Interviewer: What chemical problem does this site pose?

Designer: The target, a metal-binding protein from Actinomycetota, mixes greasy side chains with clustered acids and exposed backbone, so a partner must cover nonpolar surface without stranding polar groups. Every structure and binding effect here, however plausible, is computed rather than measured.

Interviewer: The target sequence is: MFIDLNDLALRGGERHQRVYSLDVAPVVLGGAGYQVLVPDGVKVAVNRVAGGFLLDVSLDARVYGPCARCLQEAVLEVHAEQQEFAATAKGGWEGTELSEFIEELVADISAITREALVLALPAQIVCAPECKGLCPRCGHDLNVGCCACGPEGIDERWGVLKDLRLGDDVAP

The starting minibinder, with 63 residues and two helices, is: DEYIRIRLYIIYERLERLAEYYKKQGSEDGYRLYFFLQKLIRRIKRILKAYENFREARRRRQQ

Modelled complex:
Amino acid sequence: MFIDLNDLALRGGERHQRVYSLDVAPVVLGGAGYQVLVPDGVKVAVNRVAGGFLLDVSLDARVYGPCARCLQEAVLEVHAEQQEFAATAKGGWEGTELSEFIEELVADISAITREALVLALPAQIVCAPECKGLCPRCGHDLNVGCCACGPEGIDERWGVLKDLRLGDDVAP
Amino acid sequence: DEYIRIRLYIIYERLERLAEYYKKQGSEDGYRLYFFLQKLIRRIKRILKAYENFREARRRRQQ
């Protein structure tokens, strides 16, 4: 979704603000995919300021996917906000101060929204802050009980096979 | 590596304060500098998250 900043016809000091309905593609964190819902839409505020436009993109997202520790479903609610600046005159530091999401004063709101969300997300999404995760040796969910593996137990590098319990019965 | 993470966090906080100072100037140069600093801040955020993902991946492989 794009907004042409010149088409807003903003004068100095004026502000344009609107909420847009926008579908956000799934995000990948740590190799896992997460679905994104933005129930209240994306708020875009554009201010005409000295030398250009200041954009403020904000949203509240609900993110669904596997817990990074135990793989059960996790839900995270996150607020994301990002500001962009679009200069009306070229120059400065060879464009290093220009937004990569705004070209010829046309702003890619979808791209800004996605970056704002990715930056606001934690490195990992967990089902609860105190989630104990899975035992790396046997794959048991440590949130529901202890496993037979001790802290100093045998390191079985084929832990993914523990769901089938073939590693314990078949492997030496 | 903990030393590097702490240093990046300190730089991140100083850059945020500096960015807000320039935004408050209300001048064209102020907004350009504000946004340049915001781009640096975003890079630091990405580095810190990449570091956490790398630590988690390494921890899982070592267990």

Each step is compared with the template, the best design so far. How do the binder substitutions K49→E/E56→L/Q63→D affect the thermodynamic favourability of binding?

Designer: It is predicted to fall sharply, and the binder can't be placed reliably. In the template, K49 hydrogen-bonds to the backbone of target V118, L119 and L121. Glutamate cannot donate such bonds, a plausible cause, though binder E56, which rests on target Q124, changes too.

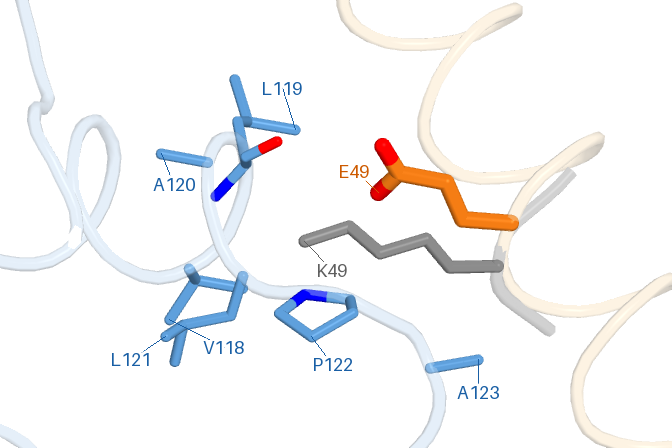
K49→E beside target V118 through A123, with the old side chain gray, the new one orange and target residues blue. Each close-up shows one of several predicted models, with close polar atoms joined by dashes; some don't hold up in repeat predictions, and the text doesn't count them.

Interviewer: Is binding preserved, improved or reduced following Y31→F?

Designer: Greatly improved, in the prediction, and this becomes the template. The tyrosine touches target V49, A50 and F85, while phenylalanine keeps only F85. The binder shifts, bringing its R32 against target W93 and L98 and its F35 against target L54. Removing the hydroxyl may let the helix settle better on this nonpolar patch.

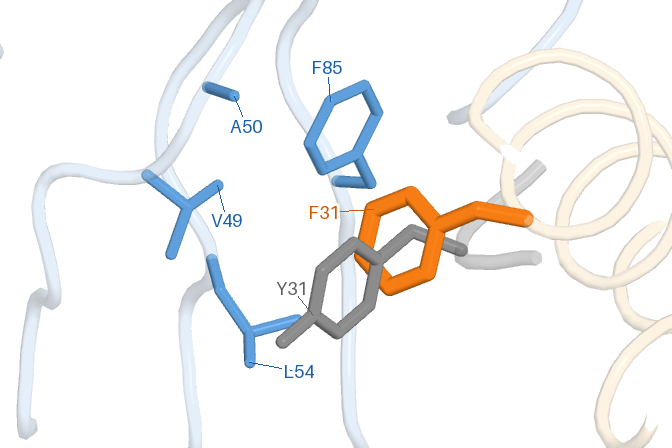
Y31→F with target V49, A50, L54 and F85.

Interviewer: If F35→A/E56→L/Q63→S were the only difference from the template, would binding stay the same?

Designer: No, it is expected to decrease greatly. Binder F35 lies against target L54, Q83, E84 and F85, whereas alanine reaches only F85. Hydrogen bonds from binder E56 to target Q124 and binder Q63 to target R69 also vanish, so the blame can't be assigned to one substitution.

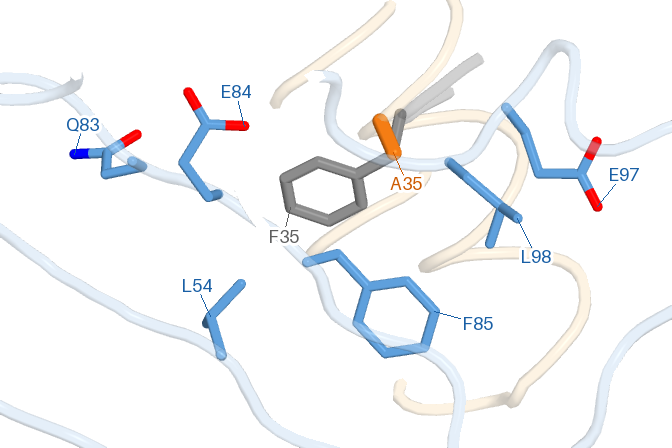
F35→A with target L54, Q83, E84 and F85.

Interviewer: Suppose I4→V were present. Would this be a poorer binder?

Designer: No, it is predicted to be about as good, and the template stays. Neither side chain makes lasting contact with the target from this position in helix 1.

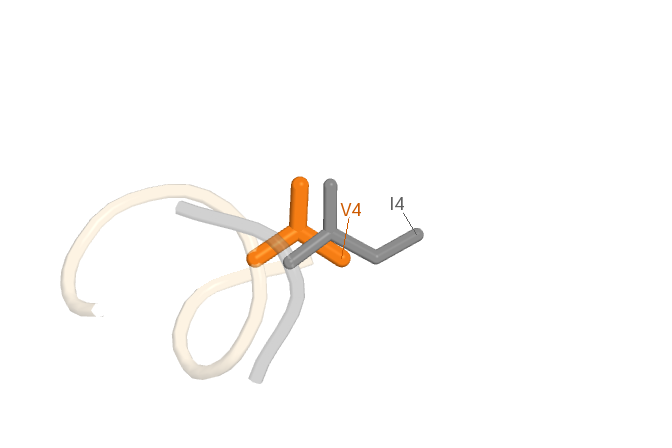
I4→V, with no target residue near enough to draw.

Interviewer: What's the likely effect of Y9→M?

Designer: Likely no real change in computed binding, so Y9 stays. Neither residue engages the target steadily, and a new hydrogen bond from binder R42 to the backbone of target Q83 brings no evident benefit.

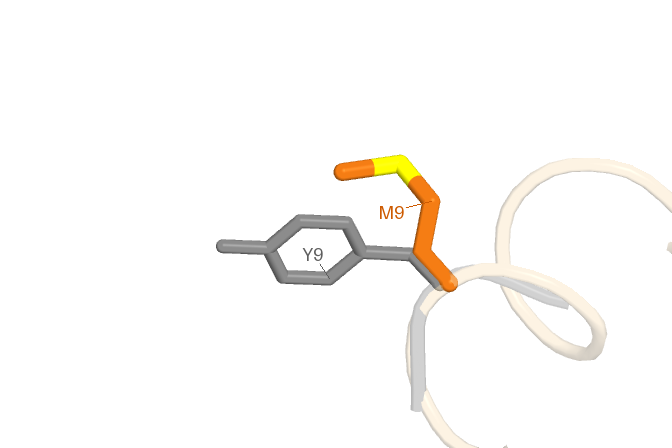
Y9→M, with no target residue in drawing range.

Interviewer: How does R42→K/E52→R/Q63→M affect the favourability of binding?

Designer: It drops steeply in the model, leaving no dependable bound arrangement. Binder R42 forms salt bridges with target E84 and E115. Lysine keeps the charge but lacks the broad guanidinium group, which may be needed to span those acids. The other substitutions could also contribute.

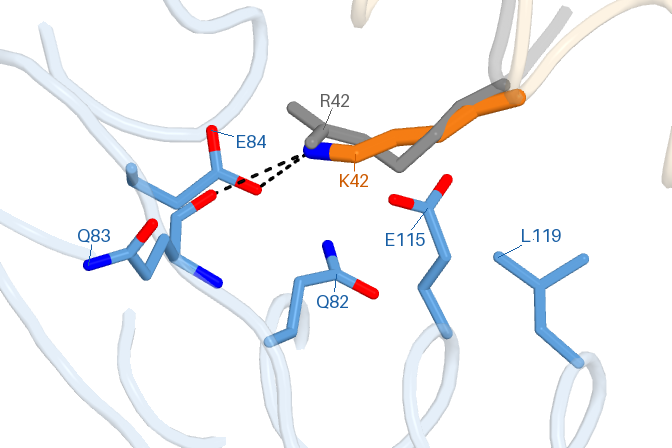
R42→K with target Q82, Q83, E84, E115 and L119.

Interviewer: Is binding preserved, improved or reduced after N53→D/R59→L/R60→L?

Designer: Much reduced, by prediction. Binder R59 hydrogen-bonds to the backbone of target A68, and binder R60 to target Y34 and the backbone of L29 and A123. Leucine side chains can make none of these bonds. Binder D53 keeps the bond to target G30 but loses contact with L29.

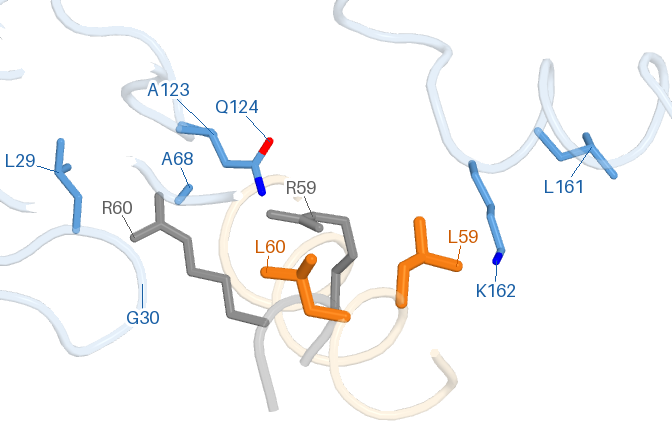
R59→L and R60→L with target L29, G30, A68, A123 and Q124.

Interviewer: If only F35→W/F36→Y/A57→E differed, would binding remain the same?

Designer: No, predicted binding decreases. Binder W35 keeps most of the phenylalanine's contacts but loses target L54, and binder position 36 trades target W93 for E97. Binder position 57 still touches target G30. The larger rings may fit less well, but neither is tested alone.

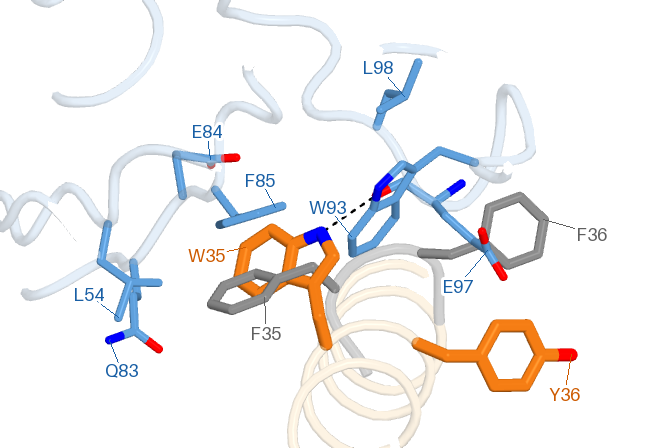
F35→W and F36→Y with target L54, F85, W93 and E97.

Interviewer: Suppose the binder carried K24→S. Would it bind more poorly?

Designer: No, about as well in the model, and the template is unchanged. Neither lysine nor serine has a steady partner on the target here.

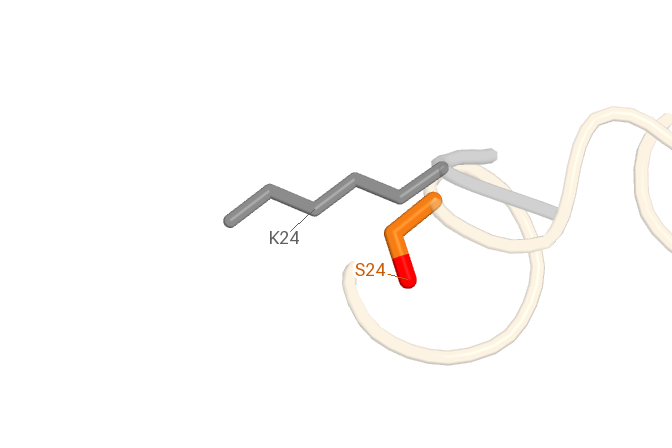
K24→S, with no target residue close enough to show.

Interviewer: What's the likely effect of F35→N/K39→Y/K49→M?

Designer: A large predicted loss. Binder N35 finds backbone hydrogen bonds at target F85 and L98 but gives up much of the ring's packing. Replacing the lysines removes their bonds to the backbone of target T96, E97 and L121, and the binder shifts. The new contacts apparently don't compensate.

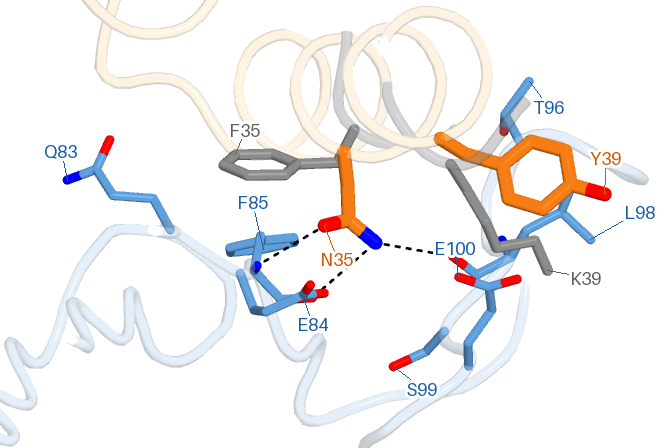
F35→N and K39→Y with target F85, T96, L98, S99 and E100.

Interviewer: What happens to the favourability of binding with K39→L/K49→R/R59→E?

Designer: It is computed to go far down. Binder R49 still bonds to target backbone, at V118, L121 and P122. However, binder L39 loses the bonds to target T96 and E97, and binder E59 loses target A68, making those substitutions the likelier causes.

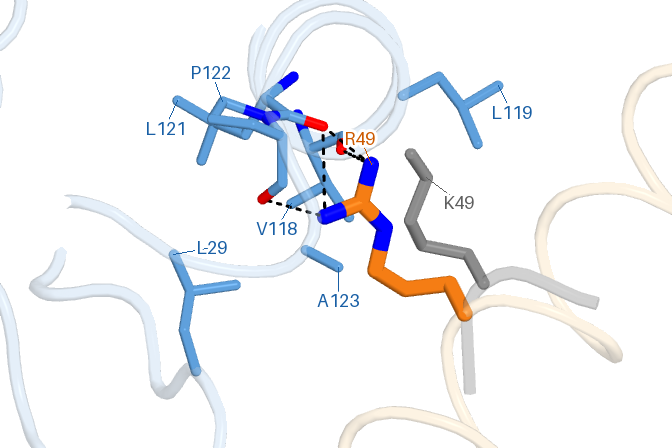
K49→R with target V118, L119, L121 and P122.

Interviewer: Does E56→D preserve, improve or reduce binding?

Designer: It greatly reduces predicted binding. Binder E56 sits against target G30, A123 and Q124 and hydrogen-bonds to Q124. Aspartate, one methylene shorter, only grazes them, and binder R59 and R60 lose bonds to target backbone as well. Since the charge is unchanged, reach seems to matter.

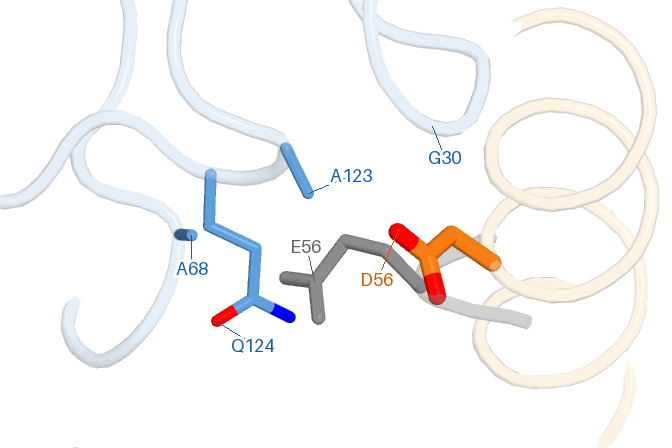
E56→D with target G30, A68, A123 and Q124.

Interviewer: If L33→W were the only difference, would binding stay the same?

Designer: Yes, it is expected to stay about the same, so L33 remains. Both side chains lean on target W93, and the larger ring finds no additional partner.

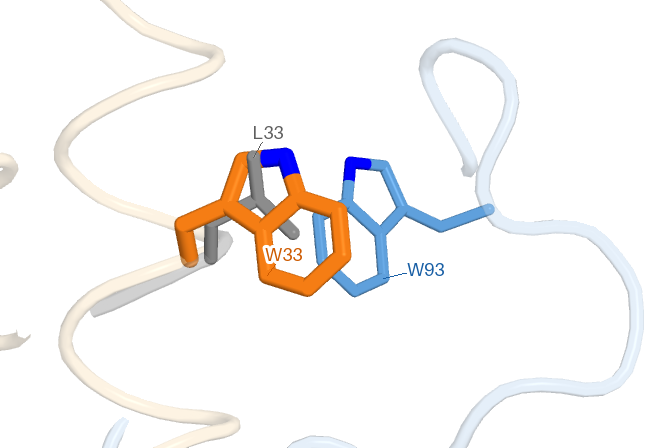
L33→W with target W93.

Interviewer: Suppose E28→A were present. Would the binder be poorer?

Designer: Yes, far poorer in the prediction. Binder E28 only brushes target G51, and alanine has no lasting contact. Interactions disappear elsewhere, including the salt bridge from binder R46 to target E100, but the local contacts don't explain so large an effect.

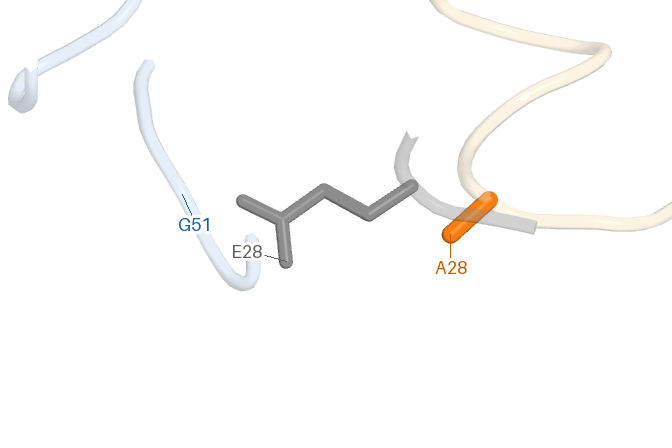
E28→A with target G51.

Interviewer: What's the likely effect of F31→W/F35→Y/E56→D?

Designer: Likely a heavy loss, with no trustworthy placement in the model. Both binder phenylalanines contact target F85 in the template, and bigger rings might crowd it. But E56→D is very damaging alone, so this step says little about the rings.

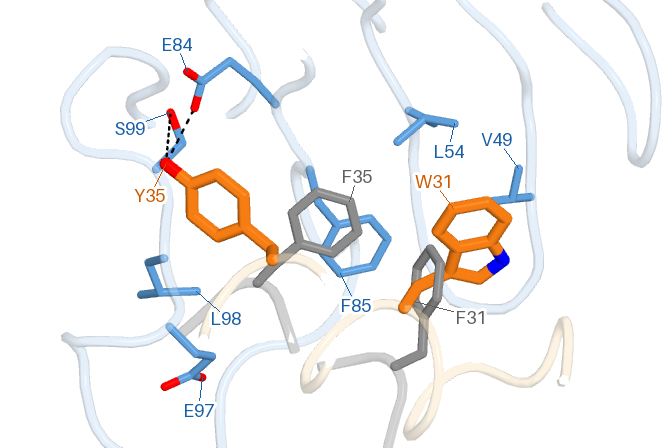
F31→W and F35→Y with target V49, L54, E84 and F85.

Interviewer: How is the favourability of binding affected by R46→N/E52→Y/R60→W?

Designer: It is predicted to plunge, and no convincing complex emerges. Binder R46 pairs with target E100 and E115, salt bridges that neutral asparagine cannot form. Tryptophan is also unlikely to reproduce the hydrogen bonds of binder R60. The individual effects can't be separated.

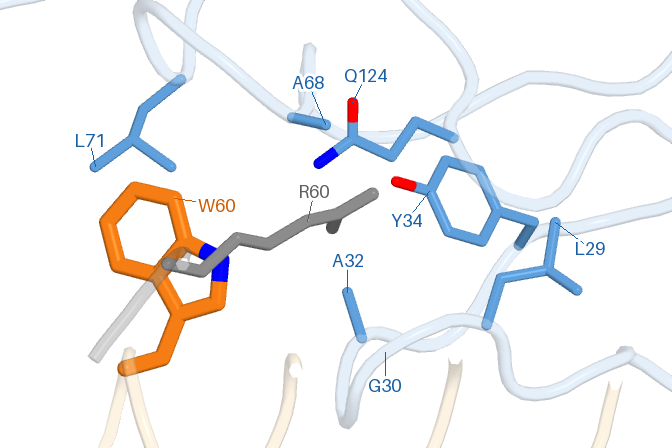
R60→W with target L29, G30, Y34 and A68.

Interviewer: Is binding preserved, improved or reduced following R59→E alone?

Designer: Strongly reduced, as modelled. The bond to the backbone of target A68 goes, and neighbouring binder R60 loses its hold on target L29 and A68. Arginine probably helps secure this end of the helix by donating a hydrogen bond, which neither glutamate nor the earlier leucine can do. This substitution could also account for the result with K39→L/K49→R/R59→E.

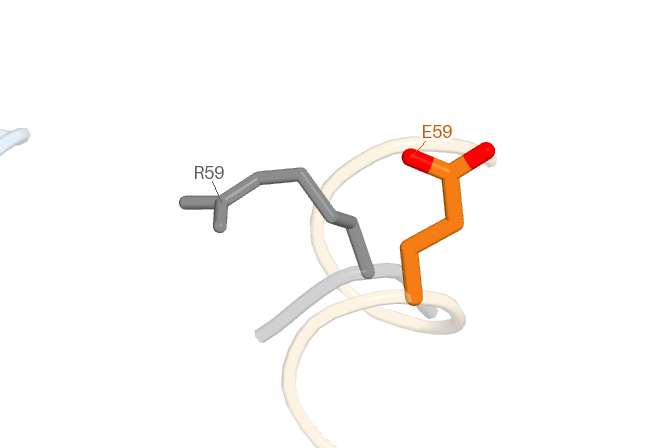
R59→E, with the old binder laid onto the new pose and no target residue near enough to draw.

Interviewer: If E16→Q/E20→S/K45→L were the only difference, would binding remain the same?

Designer: No, it is predicted to increase, and this becomes the template. Neither glutamate contacts the target steadily, but binder Q16 hydrogen-bonds to the backbone of target E81, while its own backbone and binder S20 bond to target Q83. Binder L45 only skims target L119, where the lysine makes fuller contact.

The binder shifts, bringing its E2 to target A123 and its Y9 to target L119 and A120, while its F31 leaves target F85. Removing negative charge may let helix 1 approach an acidic strand, though no substitution earns the credit alone.

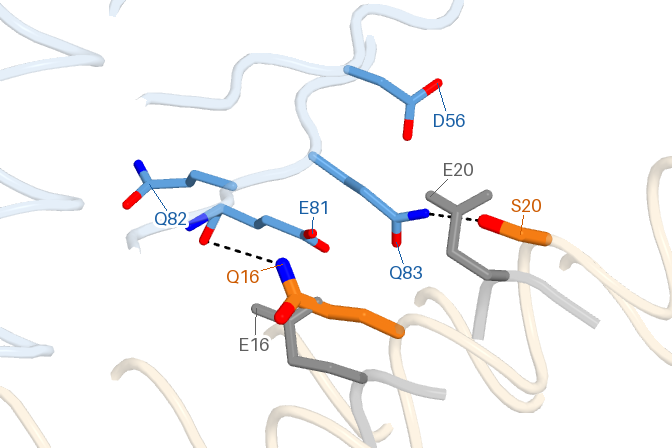
E16→Q and E20→S with target D56, E81, Q82 and Q83, the old binder laid onto the new pose.

Interviewer: Which design comes out best overall?

Designer: The one carrying E16→Q/E20→S/Y31→F/K45→L, with a confidently modelled interface and far better predicted binding than the start.

Its sequence is: DEYIRIRLYIIYERLQRLASYYKKQGSEDGFRLYFFLQKLIRRILRILKAYENFREARRRRQQ

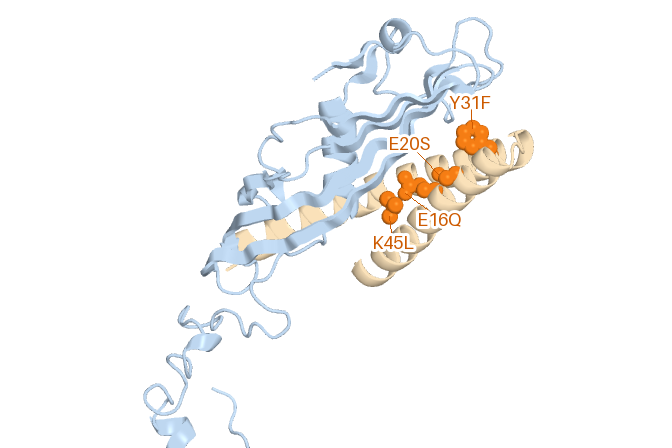
The whole final complex, with the target pale blue, the binder pale orange and side chains that differ from the start as orange spheres.

Interviewer: So what does this target want from a binder?

Designer: The predictions favour an interface carried mainly by helix 2. At one end, phenylalanines at binder positions 31 and 35 cover the patch around target L54, F85 and W93. In the middle, binder K39, R42 and R46 meet target E84, E100 and E115, and binder K49 donates hydrogen bonds to loop backbone. Apart from F31, support for these comes from contacts and combined substitutions.

Further along, they favour glutamate's reach at binder position 56 and arginines at 59 and 60 for hydrogen bonding. On helix 1, they favour neutral polar residues at 16 and 20, facing target E81 and Q83, a benefit seen only together with K45→L.

They argue against shortening binder E56, reversing the charge of R59, stripping hydrogen-bond donors from helix 2, or replacing E28 with alanine, even though E28 hardly meets the target.